# A nanobody against a tetratricopeptide repeat protein from Psychrobacter sanguinis

The surface this nanobody covers is a largely helical patch of a tetratricopeptide repeat protein from Psychrobacter sanguinis, where aliphatic side chains lie among charged ones. Every structure and binding effect described here comes from computation, and none has been measured.

Target sequence: NSSLYLLTFLVMVNSYLSSLVYQAFVYGFFSIHQYLKSANQGYVDAQFNMGVMYHTGVAGITDLEKAAKWYIEAAGQGHADARHNLDLITL

Starting nanobody: QVQLQESGGGLVQAGGSLRLSCAASGNISNFFFLGWYRQAPGKEREFVAGIHDGDIYYADSVKGRFTISRDNAKNTVYLQMNSLKPEDTAVYYCAAFGRRGSEDYWGQGTQVTVSS

Folding the sequences together gives this model.
């Protein structure tokens, strides 16, 4: 879905959420490992952040399948933004 | 309004199989996500298997052992669980997420107990 990818890219460039992900990445070669550990332990905010990182591609290449999987995890715990972002991903 | 009802849970020995069904009172083709979550005592609800806009996802812990499927004509989602392990013991919940984030539906859950 070309329109979704373009919207996601624009959100990444100009979004406060994209800025937070970039800051986490910049401070956090160590923080990425900690977020992944926390996400695997079930911490919902870490799961959401992993989804955003794959959705925006800030740590490398965009991976919508991985983004969706992490958003699915977080949405099941009631995370509203993960639920919303999952709805936006169309494959 | 959609209601979801799980069935097919029960007690099974390790290595055995169960098939869970989730019957919906409405048309499941209108949901962008249909799936299964589970919750063991004292733990957070965790993802098991799901269908997101036609793409199938599995938790790493169940991949290769569980298969999710749907039958739109019967408004039903299935979870085939093979090679069951004691760590699969949990209450299993069916979930359906509608567009625009306003309509999340959950079943009441079905107990799956895997004895060693």
């Amino acid at each position: 879905n070309s329109s979704l990818y373009l919207l996601t890219f624009l959100v990444m460039v100009n979004s406060y959420l994209s800025s937070l992900v970039y800051q986490a990445f910049v401070y956090g070669f160590f923080s990425i490992h900690q977020y992944l550990k926390s996400a695997n332990q079930g911490y919902v905010d870490a799961q959401f952040n992993m989804g955003v990182m794959y959705h925006t591609g800030v740590a490398g290449i965009t991976d919508l399948e991985k983004a969706a999987k992490w958003y699915i995890e977080a949405a099941g715990q009631g995370h509203a933004d993960a639920r919303h972002n999952l709805d936006l991903i169309t494959l | 309004q959609v209601q979801l009802q799980e069935s097919g849970g029960g007690l099974v020995q390790a290595g055995g199989s169960l098939r869970l069904s989730c019957a919906a009172s409405g048309n499941i083709s209108n949901f962008f996500f249909l799936g299964w979550y589970r919750q063991a005592p004292g733990k957070e609800r965790e993802f098991v298997a799901g269908i997101h806009d036609g793409d199938i996802y599995y938790a790493d812990s169940v991949k290769g052992r569980f298969t999710i499927s749907r039958d739109n004509a019967k408004n039903t989602v299935y979870l085939q669980m093979n090679s069951l392990k004691p760590e699969d013991t949990a209450v299993y919940y069916c979930a359906a997420f509608g567009r625009r984030g306003s309509e999340d539906y959950w079943g009441q859950g079905t107990q799956v107990t895997v004895s060693s």

Numbering is sequential along each chain and follows no antibody scheme. The binder's framework and CDR2 lie along the target helix bearing Glu65, Lys69 and Ile72. CDR1 and CDR3 meet a second helical stretch carrying Arg83, Leu86 and Asp87, and CDR2 also reaches the target's tail at Ile89 and Leu91. All replacements are in the binder, and each mutant is made from the best design so far, the current lead.

## 1. Positions 32, 99 and 104

This mutant changes phenylalanine 32 to tyrosine, arginine 99 to lysine and aspartate 104 to asparagine. Phe32 rests against the target's Arg83, Leu86 and Asp87, while Arg99 forms a salt bridge with Asp87 and Asp104 forms one with Arg83. What these replacements do to predicted binding is weaken it. No reliable pose emerges. Asparagine cannot keep the charge pair with Arg83, a plausible cost, but the three effects cannot be separated.

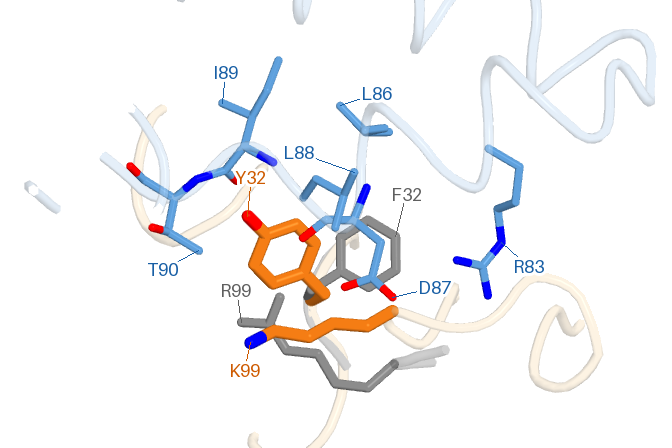
Phenylalanine 32 to tyrosine and arginine 99 to lysine, overlaid on the earlier pose, with old side chains gray, new ones orange and target residues, including Arg83, Leu86 and Asp87, blue. Dashes in these pictures mark polar contacts in a single prediction; the description keeps to bonds found in a majority of the models.

## 2. Positions 52, 57 and 103

Here histidine 52 goes to methionine, tyrosine 57 to aspartate and glutamate 103 to tyrosine. His52 touches the target's Leu86 and Ile89 and hydrogen-bonds to the Leu86 backbone. Tyr57 covers Glu65, Ala68, Lys69 and Ile72, and Glu103 only grazes Arg83. Per the model, binding moves sharply downward, and the complex is uncertain. An acid near Glu65 and Ile72 is one suspect among the three changes.

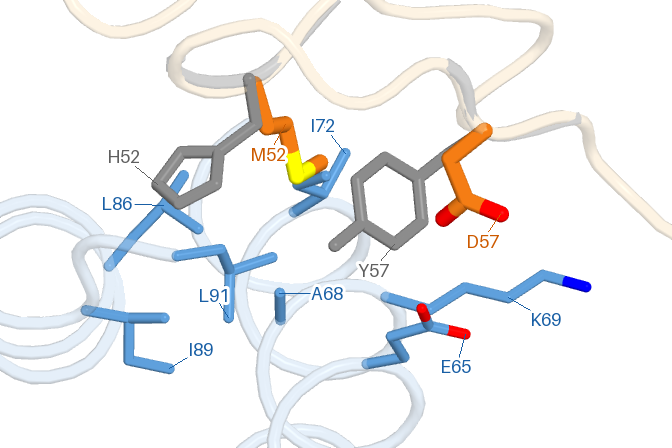
Tyrosine 57 to aspartate and histidine 52 to methionine, overlaid on the earlier pose near target Glu65, Ile72 and Leu86.

## 3. Position 97

The replacement is phenylalanine 97 to leucine, in CDR3, where the ring lies against the target's Ala75 and Arg83. Introducing it greatly decreases predicted affinity and leaves no dependable pose. A flat aromatic face can pack along an arginine in a way leucine probably cannot reproduce.

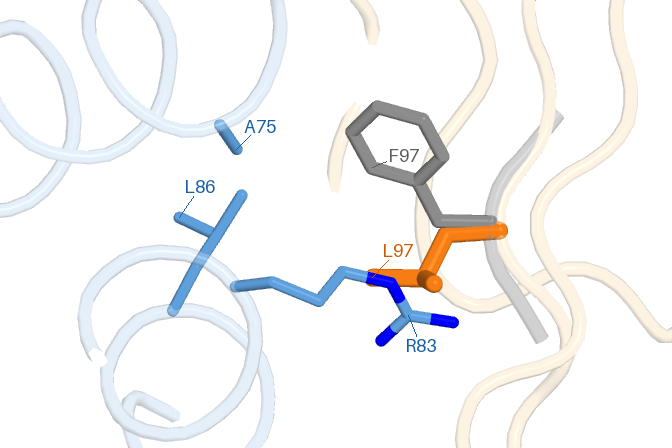
Phenylalanine 97 to leucine, overlaid on the earlier pose beside target Ala75, Arg83 and Leu86.

## 4. Position 57

Next is tyrosine 57 to leucine, at the CDR2 position spanning the target's Glu65, Ala68, Lys69 and Ile72. What this does to modelled binding is strengthen it, and the mutant becomes the current lead. Leu57 touches Glu65 and Leu91, while the binder's Phe32 comes off Arg83. The smaller side chain covers less of the helix, so the gain may reflect an easier fit.

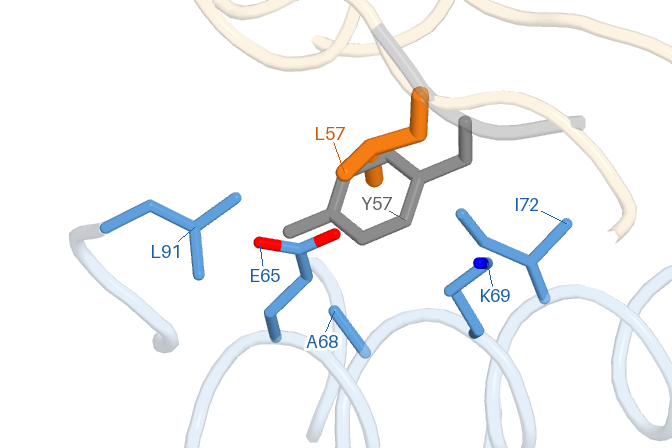
Tyrosine 57 to leucine, with target Glu65, Ala68, Lys69, Ile72 and Leu91.

## 5. Positions 55, 57 and 104

This mutant takes aspartate 55 to serine, leucine 57 to serine and aspartate 104 to serine. Asp55 touches the target's Leu91, Leu57 touches Glu65 and Leu91, and Asp104 pairs with Arg83. Computed binding falls far below that of the current lead, with no trustworthy pose. Hydrophobic bulk and a salt bridge go together, and either loss could matter.

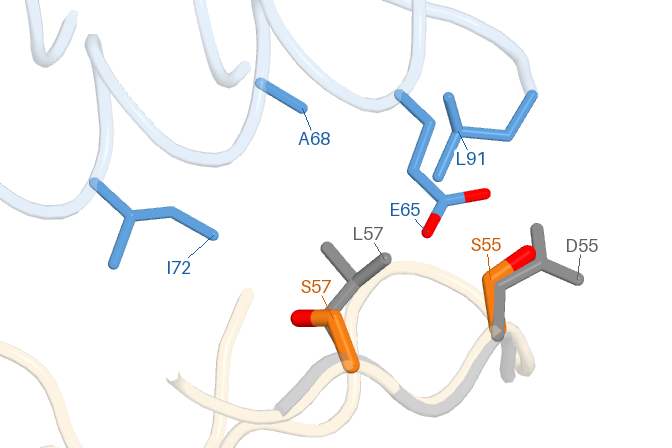
Leucine 57 to serine and aspartate 55 to serine, overlaid on the earlier pose near target Glu65 and Leu91.

## 6. Position 52

The replacement is histidine 52 to phenylalanine, in CDR2, where the histidine touches the target's Leu86 and Ile89 and hydrogen-bonds to the Leu86 backbone. Introducing it lowers predicted affinity by a wide margin. Phe52 reaches Ala68, Ile72, Leu86, Ile89 and Thr90, and the binder's Phe32, Leu57 and Phe97 gain contacts. However, the histidine's hydrogen bond goes, Leu57 leaves Leu91, and the binder's Ser102 loses a backbone hydrogen bond to Arg83. In this setting, the extra packing apparently does not pay for those losses.

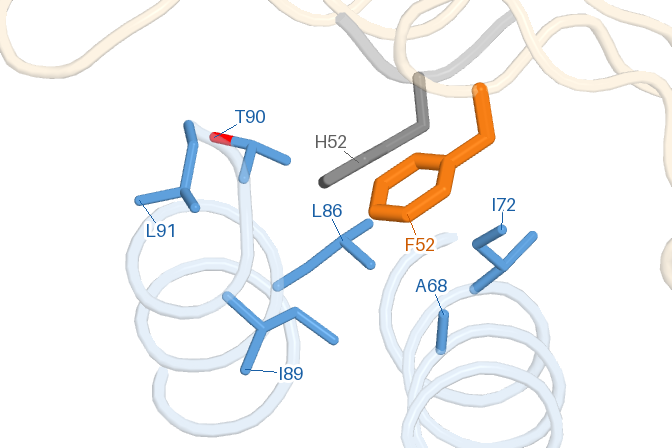
Histidine 52 to phenylalanine, with target Ala68, Ile72, Leu86, Ile89, Thr90 and Leu91.

## 7. Position 55

Now aspartate 55 to serine is made alone, at the CDR2 residue against the target's Leu91. Its predicted effect is to strengthen binding, making this the current lead. Ser55 keeps the contact. Elsewhere the binder's Phe32 regains Arg83, Leu57 meets Lys69 and Phe97 meets Leu86. A neutral residue probably sits more comfortably than a carboxylate beside a leucine. This also points to the other serines, or the combination, as the trouble in mutant 5.

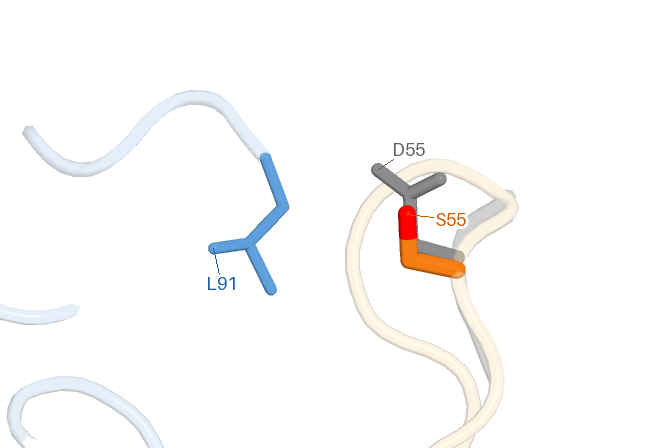
Aspartate 55 to serine, beside target Leu91.

## 8. Position 97

Phenylalanine 97 to leucine is tried in the new background, where the ring touches the target's Ala75, Arg83 and Leu86. Per the model, binding drops steeply, and the nanobody cannot be placed with confidence. The same result in two backgrounds suggests that the ring's size and shape matter beyond simple hydrophobicity.

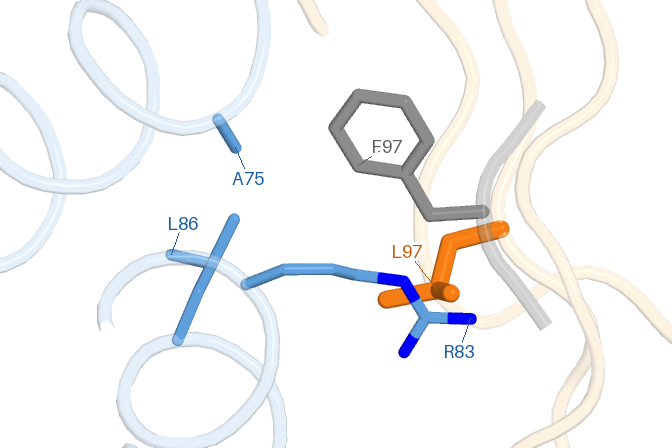
Phenylalanine 97 to leucine, superposed on the earlier pose with target Ala75, Arg83 and Leu86.

## 9. Position 104

This mutant changes aspartate 104 to tryptophan, at the CDR3 residue that packs against the target's Arg83 and forms a salt bridge with it. The replacement greatly decreases expected affinity, and no convincing complex results. Tryptophan can stack on arginine, but here lost charge, added bulk or both seem to prevail.

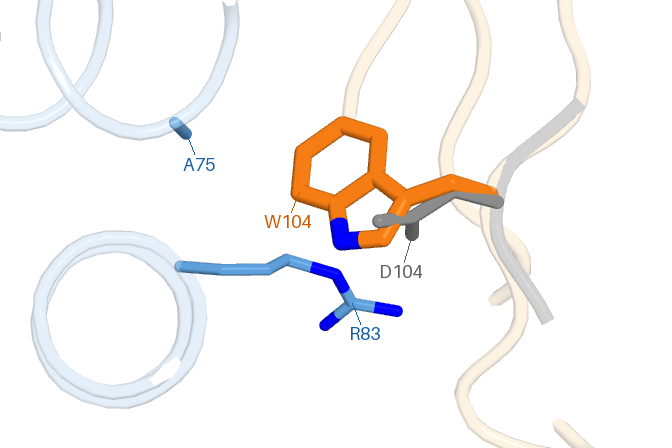
Aspartate 104 to tryptophan, overlaid on the earlier pose near target Ala75 and Arg83.

## 10. Position 104

The same partner of the target's Arg83 is changed from aspartate 104 to glutamine. What this does to predicted binding is weaken it severely, again without a reliable pose. Glutamine is polar and much smaller than tryptophan, so bulk alone is an unlikely explanation. Every replacement tried here removes the negative charge, which suggests that the salt bridge matters.

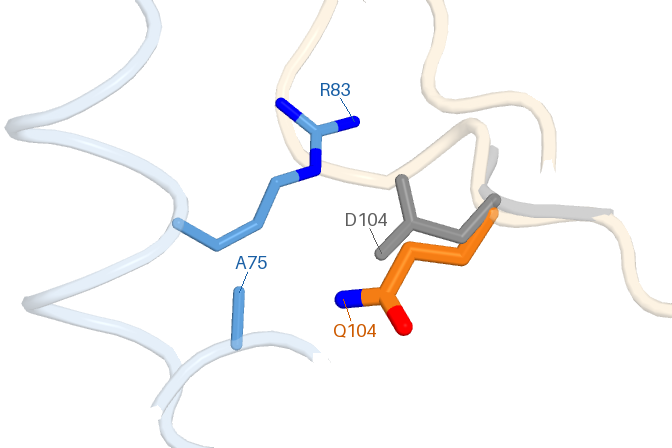
Aspartate 104 to glutamine, overlaid on the earlier pose near target Ala75 and Arg83.

## 11. Position 57

The replacement is leucine 57 to methionine, where the leucine touches the target's Glu65, Lys69 and Leu91. Relative to the current lead, modelled binding moves downward. Met57 retains only Lys69. Its flexible, unbranched chain may fill the space between helix and tail less well.

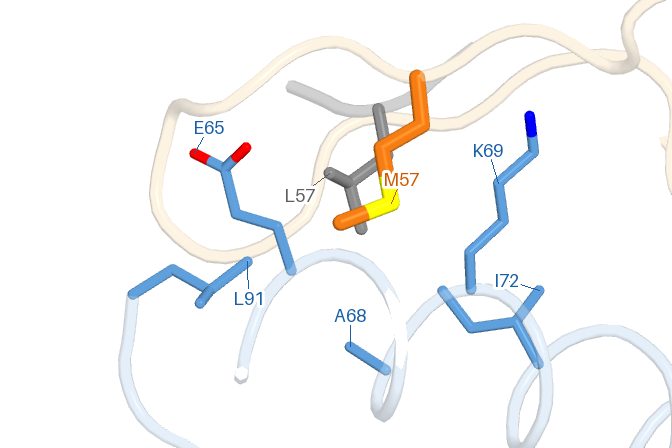
Leucine 57 to methionine, with target Glu65, Lys69 and Leu91.

## 12. Position 32

Here phenylalanine 32 goes to leucine, in CDR1, against the target's Arg83, Leu86 and Asp87. Introducing it leaves predicted affinity about the same, and the current lead stays. Leu32 keeps Leu86 and Asp87, while the binder's Arg99 loses its salt bridge to Asp87 and Arg100 its backbone hydrogen bond there. Neither the ring nor those links seem essential.

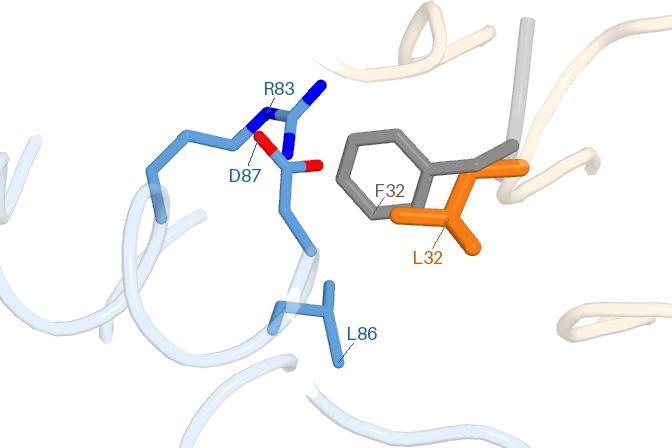
Phenylalanine 32 to leucine, with target Arg83, Leu86 and Asp87.

## 13. Position 57

This mutant changes leucine 57 to valine, again at the contact with the target's Glu65, Lys69 and Leu91. The computed effect is weaker binding. Val57 touches only Lys69, and the binder's Ser55 comes away from Leu91. Valine is probably too short. With the tyrosine and methionine results, this suggests a preference for leucine's particular shape.

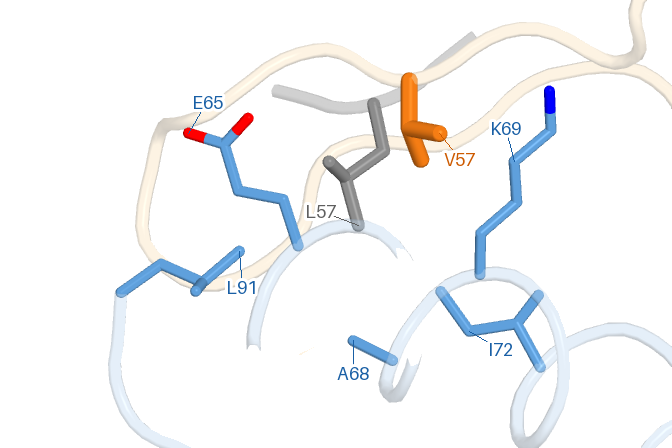
Leucine 57 to valine, with target Glu65, Lys69 and Leu91.

## 14. Positions 32, 52 and 55

The replacements are phenylalanine 32 to isoleucine, histidine 52 to phenylalanine and serine 55 to isoleucine. Phe32 touches the target's Arg83, Leu86 and Asp87. His52 hydrogen-bonds to the Leu86 backbone and touches Leu86 and Leu91, and Ser55 touches Leu91. Per the model, binding moves upward, and this mutant becomes the current lead.

Phe52 now sits among Ala68, Ile72, Leu86, Ile89 and Leu91. Ile55 contacts Leu91, which Leu57 releases, and Ile32 only brushes Arg83 and Asp87. The Arg99 salt bridge and Arg100 backbone bond to Asp87 are lost. Phe52 alone was strongly unfavorable in the mutant 6 prediction, so its effect seems to depend on its surroundings. A smaller residue at 32 or a hydrophobic one at 55 may accommodate it, but no single replacement can take the credit.

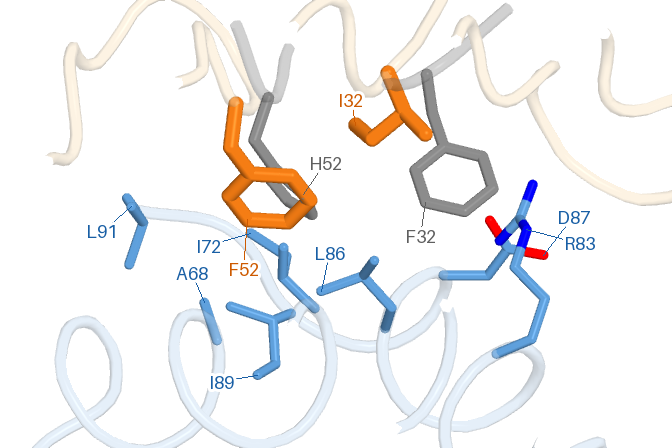
Histidine 52 to phenylalanine and phenylalanine 32 to isoleucine, with target Ala68, Ile72, Arg83, Leu86, Asp87, Ile89 and Leu91.

## 15. Position 58

Next is tyrosine 58 to glutamate, at a CDR2 residue whose backbone hydrogen-bonds to the target's Lys69. Introducing it leaves expected affinity essentially unchanged, so it is not kept. The bond persists, and the binder's Arg45 gains one to the backbone of target Gly76. A main-chain contact plausibly cares little which side chain is attached.

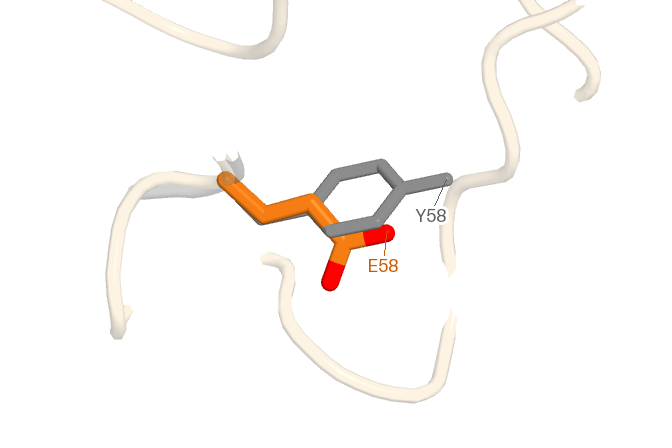
Tyrosine 58 to glutamate, with no target residue near enough to be drawn.

## 16. Positions 33, 52 and 53

This mutant changes phenylalanine 33 to alanine, phenylalanine 52 to histidine and aspartate 53 to arginine. Both rings touch the target's Ile72, Phe52 also meets Ala68, Leu86, Ile89 and Leu91, and Asp53 hydrogen-bonds to the Leu91 backbone. Together the replacements weaken predicted binding drastically and leave the pose unresolved. Stripping cover from Ile72 could be responsible, as could the charge reversal.

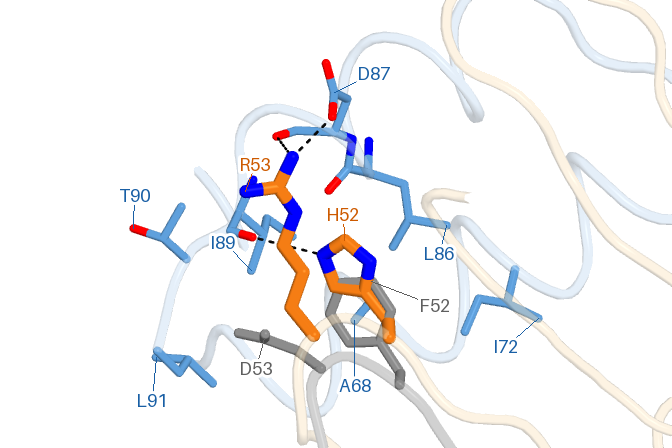
Phenylalanine 52 to histidine and aspartate 53 to arginine, with target Ile72, Leu86, Ile89 and Leu91.

## 17. Position 55

The replacement is isoleucine 55 to valine, against the target's Leu91. Modelled binding moves neither up nor down to any clear degree, and the current lead stands. Val55 keeps the contact, and the binder's Arg100 settles against Asp87. Isoleucine's extra carbon appears dispensable.

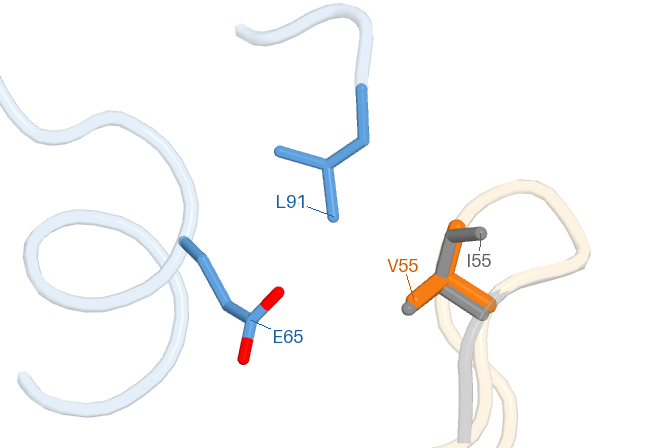
Isoleucine 55 to valine, with target Glu65 and Leu91.

## 18. Position 98

Here glycine 98 goes to lysine, in CDR3, where the backbone hydrogen-bonds to the target's Arg83. Introducing it leaves predicted affinity much as it was, and it is not carried forward. The bond survives, the binder's Ile32 gains Leu86, and its Gly101 makes a backbone hydrogen bond to Asp87. There seems to be room for a side chain, though the new contacts bring no clear benefit.

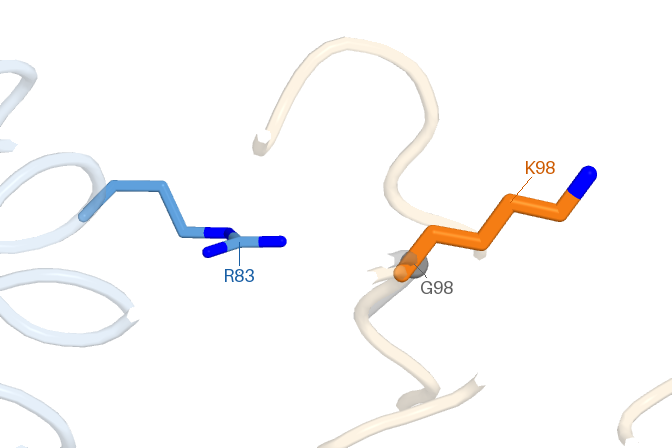
Glycine 98 to lysine, beside target Arg83.

## What this target asks of a binder

The best design is mutant 14, which carries Ile32, Phe52, Ile55 and Leu57. It has a confidently modelled interface and is predicted to bind far better than the starting nanobody.

Final sequence: QVQLQESGGGLVQAGGSLRLSCAASGNISNFIFLGWYRQAPGKEREFVAGIFDGIILYADSVKGRFTISRDNAKNTVYLQMNSLKPEDTAVYYCAAFGRRGSEDYWGQGTQVTVSS

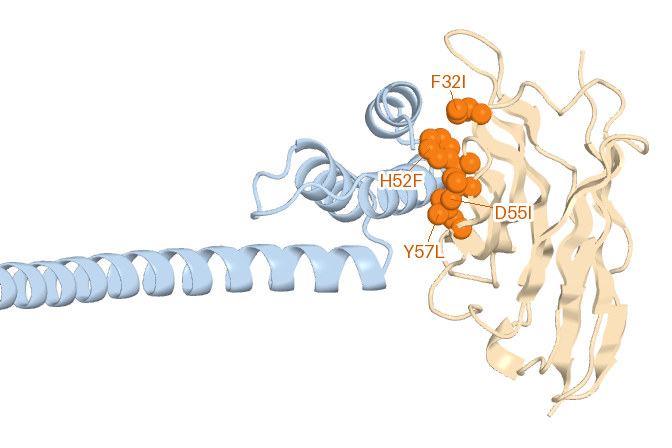
The whole final complex, with the target pale blue, the binder pale orange and side chains that differ from the start shown as orange spheres.

At the target's Arg83, the predictions favor an aromatic ring at binder position 97 and a negative charge at 104. Over the hydrophobic patch from Ile72 to Leu91, they favor leucine at 57 and an uncharged residue at 55, where isoleucine and valine do about equally well. Phenylalanine at 52 is favored only in company, here with Ile32 and Ile55.

The binder's Phe33, Tyr37 and Phe47 also cover Ile72, Asp53 bonds to the Leu91 backbone, and Asp60 pairs with Lys69, although none is tested alone. Positions 58 and 98 bind through their backbones and tolerate the replacements tried, and position 32 need not be aromatic. The predictions argue against trading Phe97 for leucine, neutralizing Asp104, placing methionine or valine at 57, or adopting Phe52 on its own simply because it touches more of the target.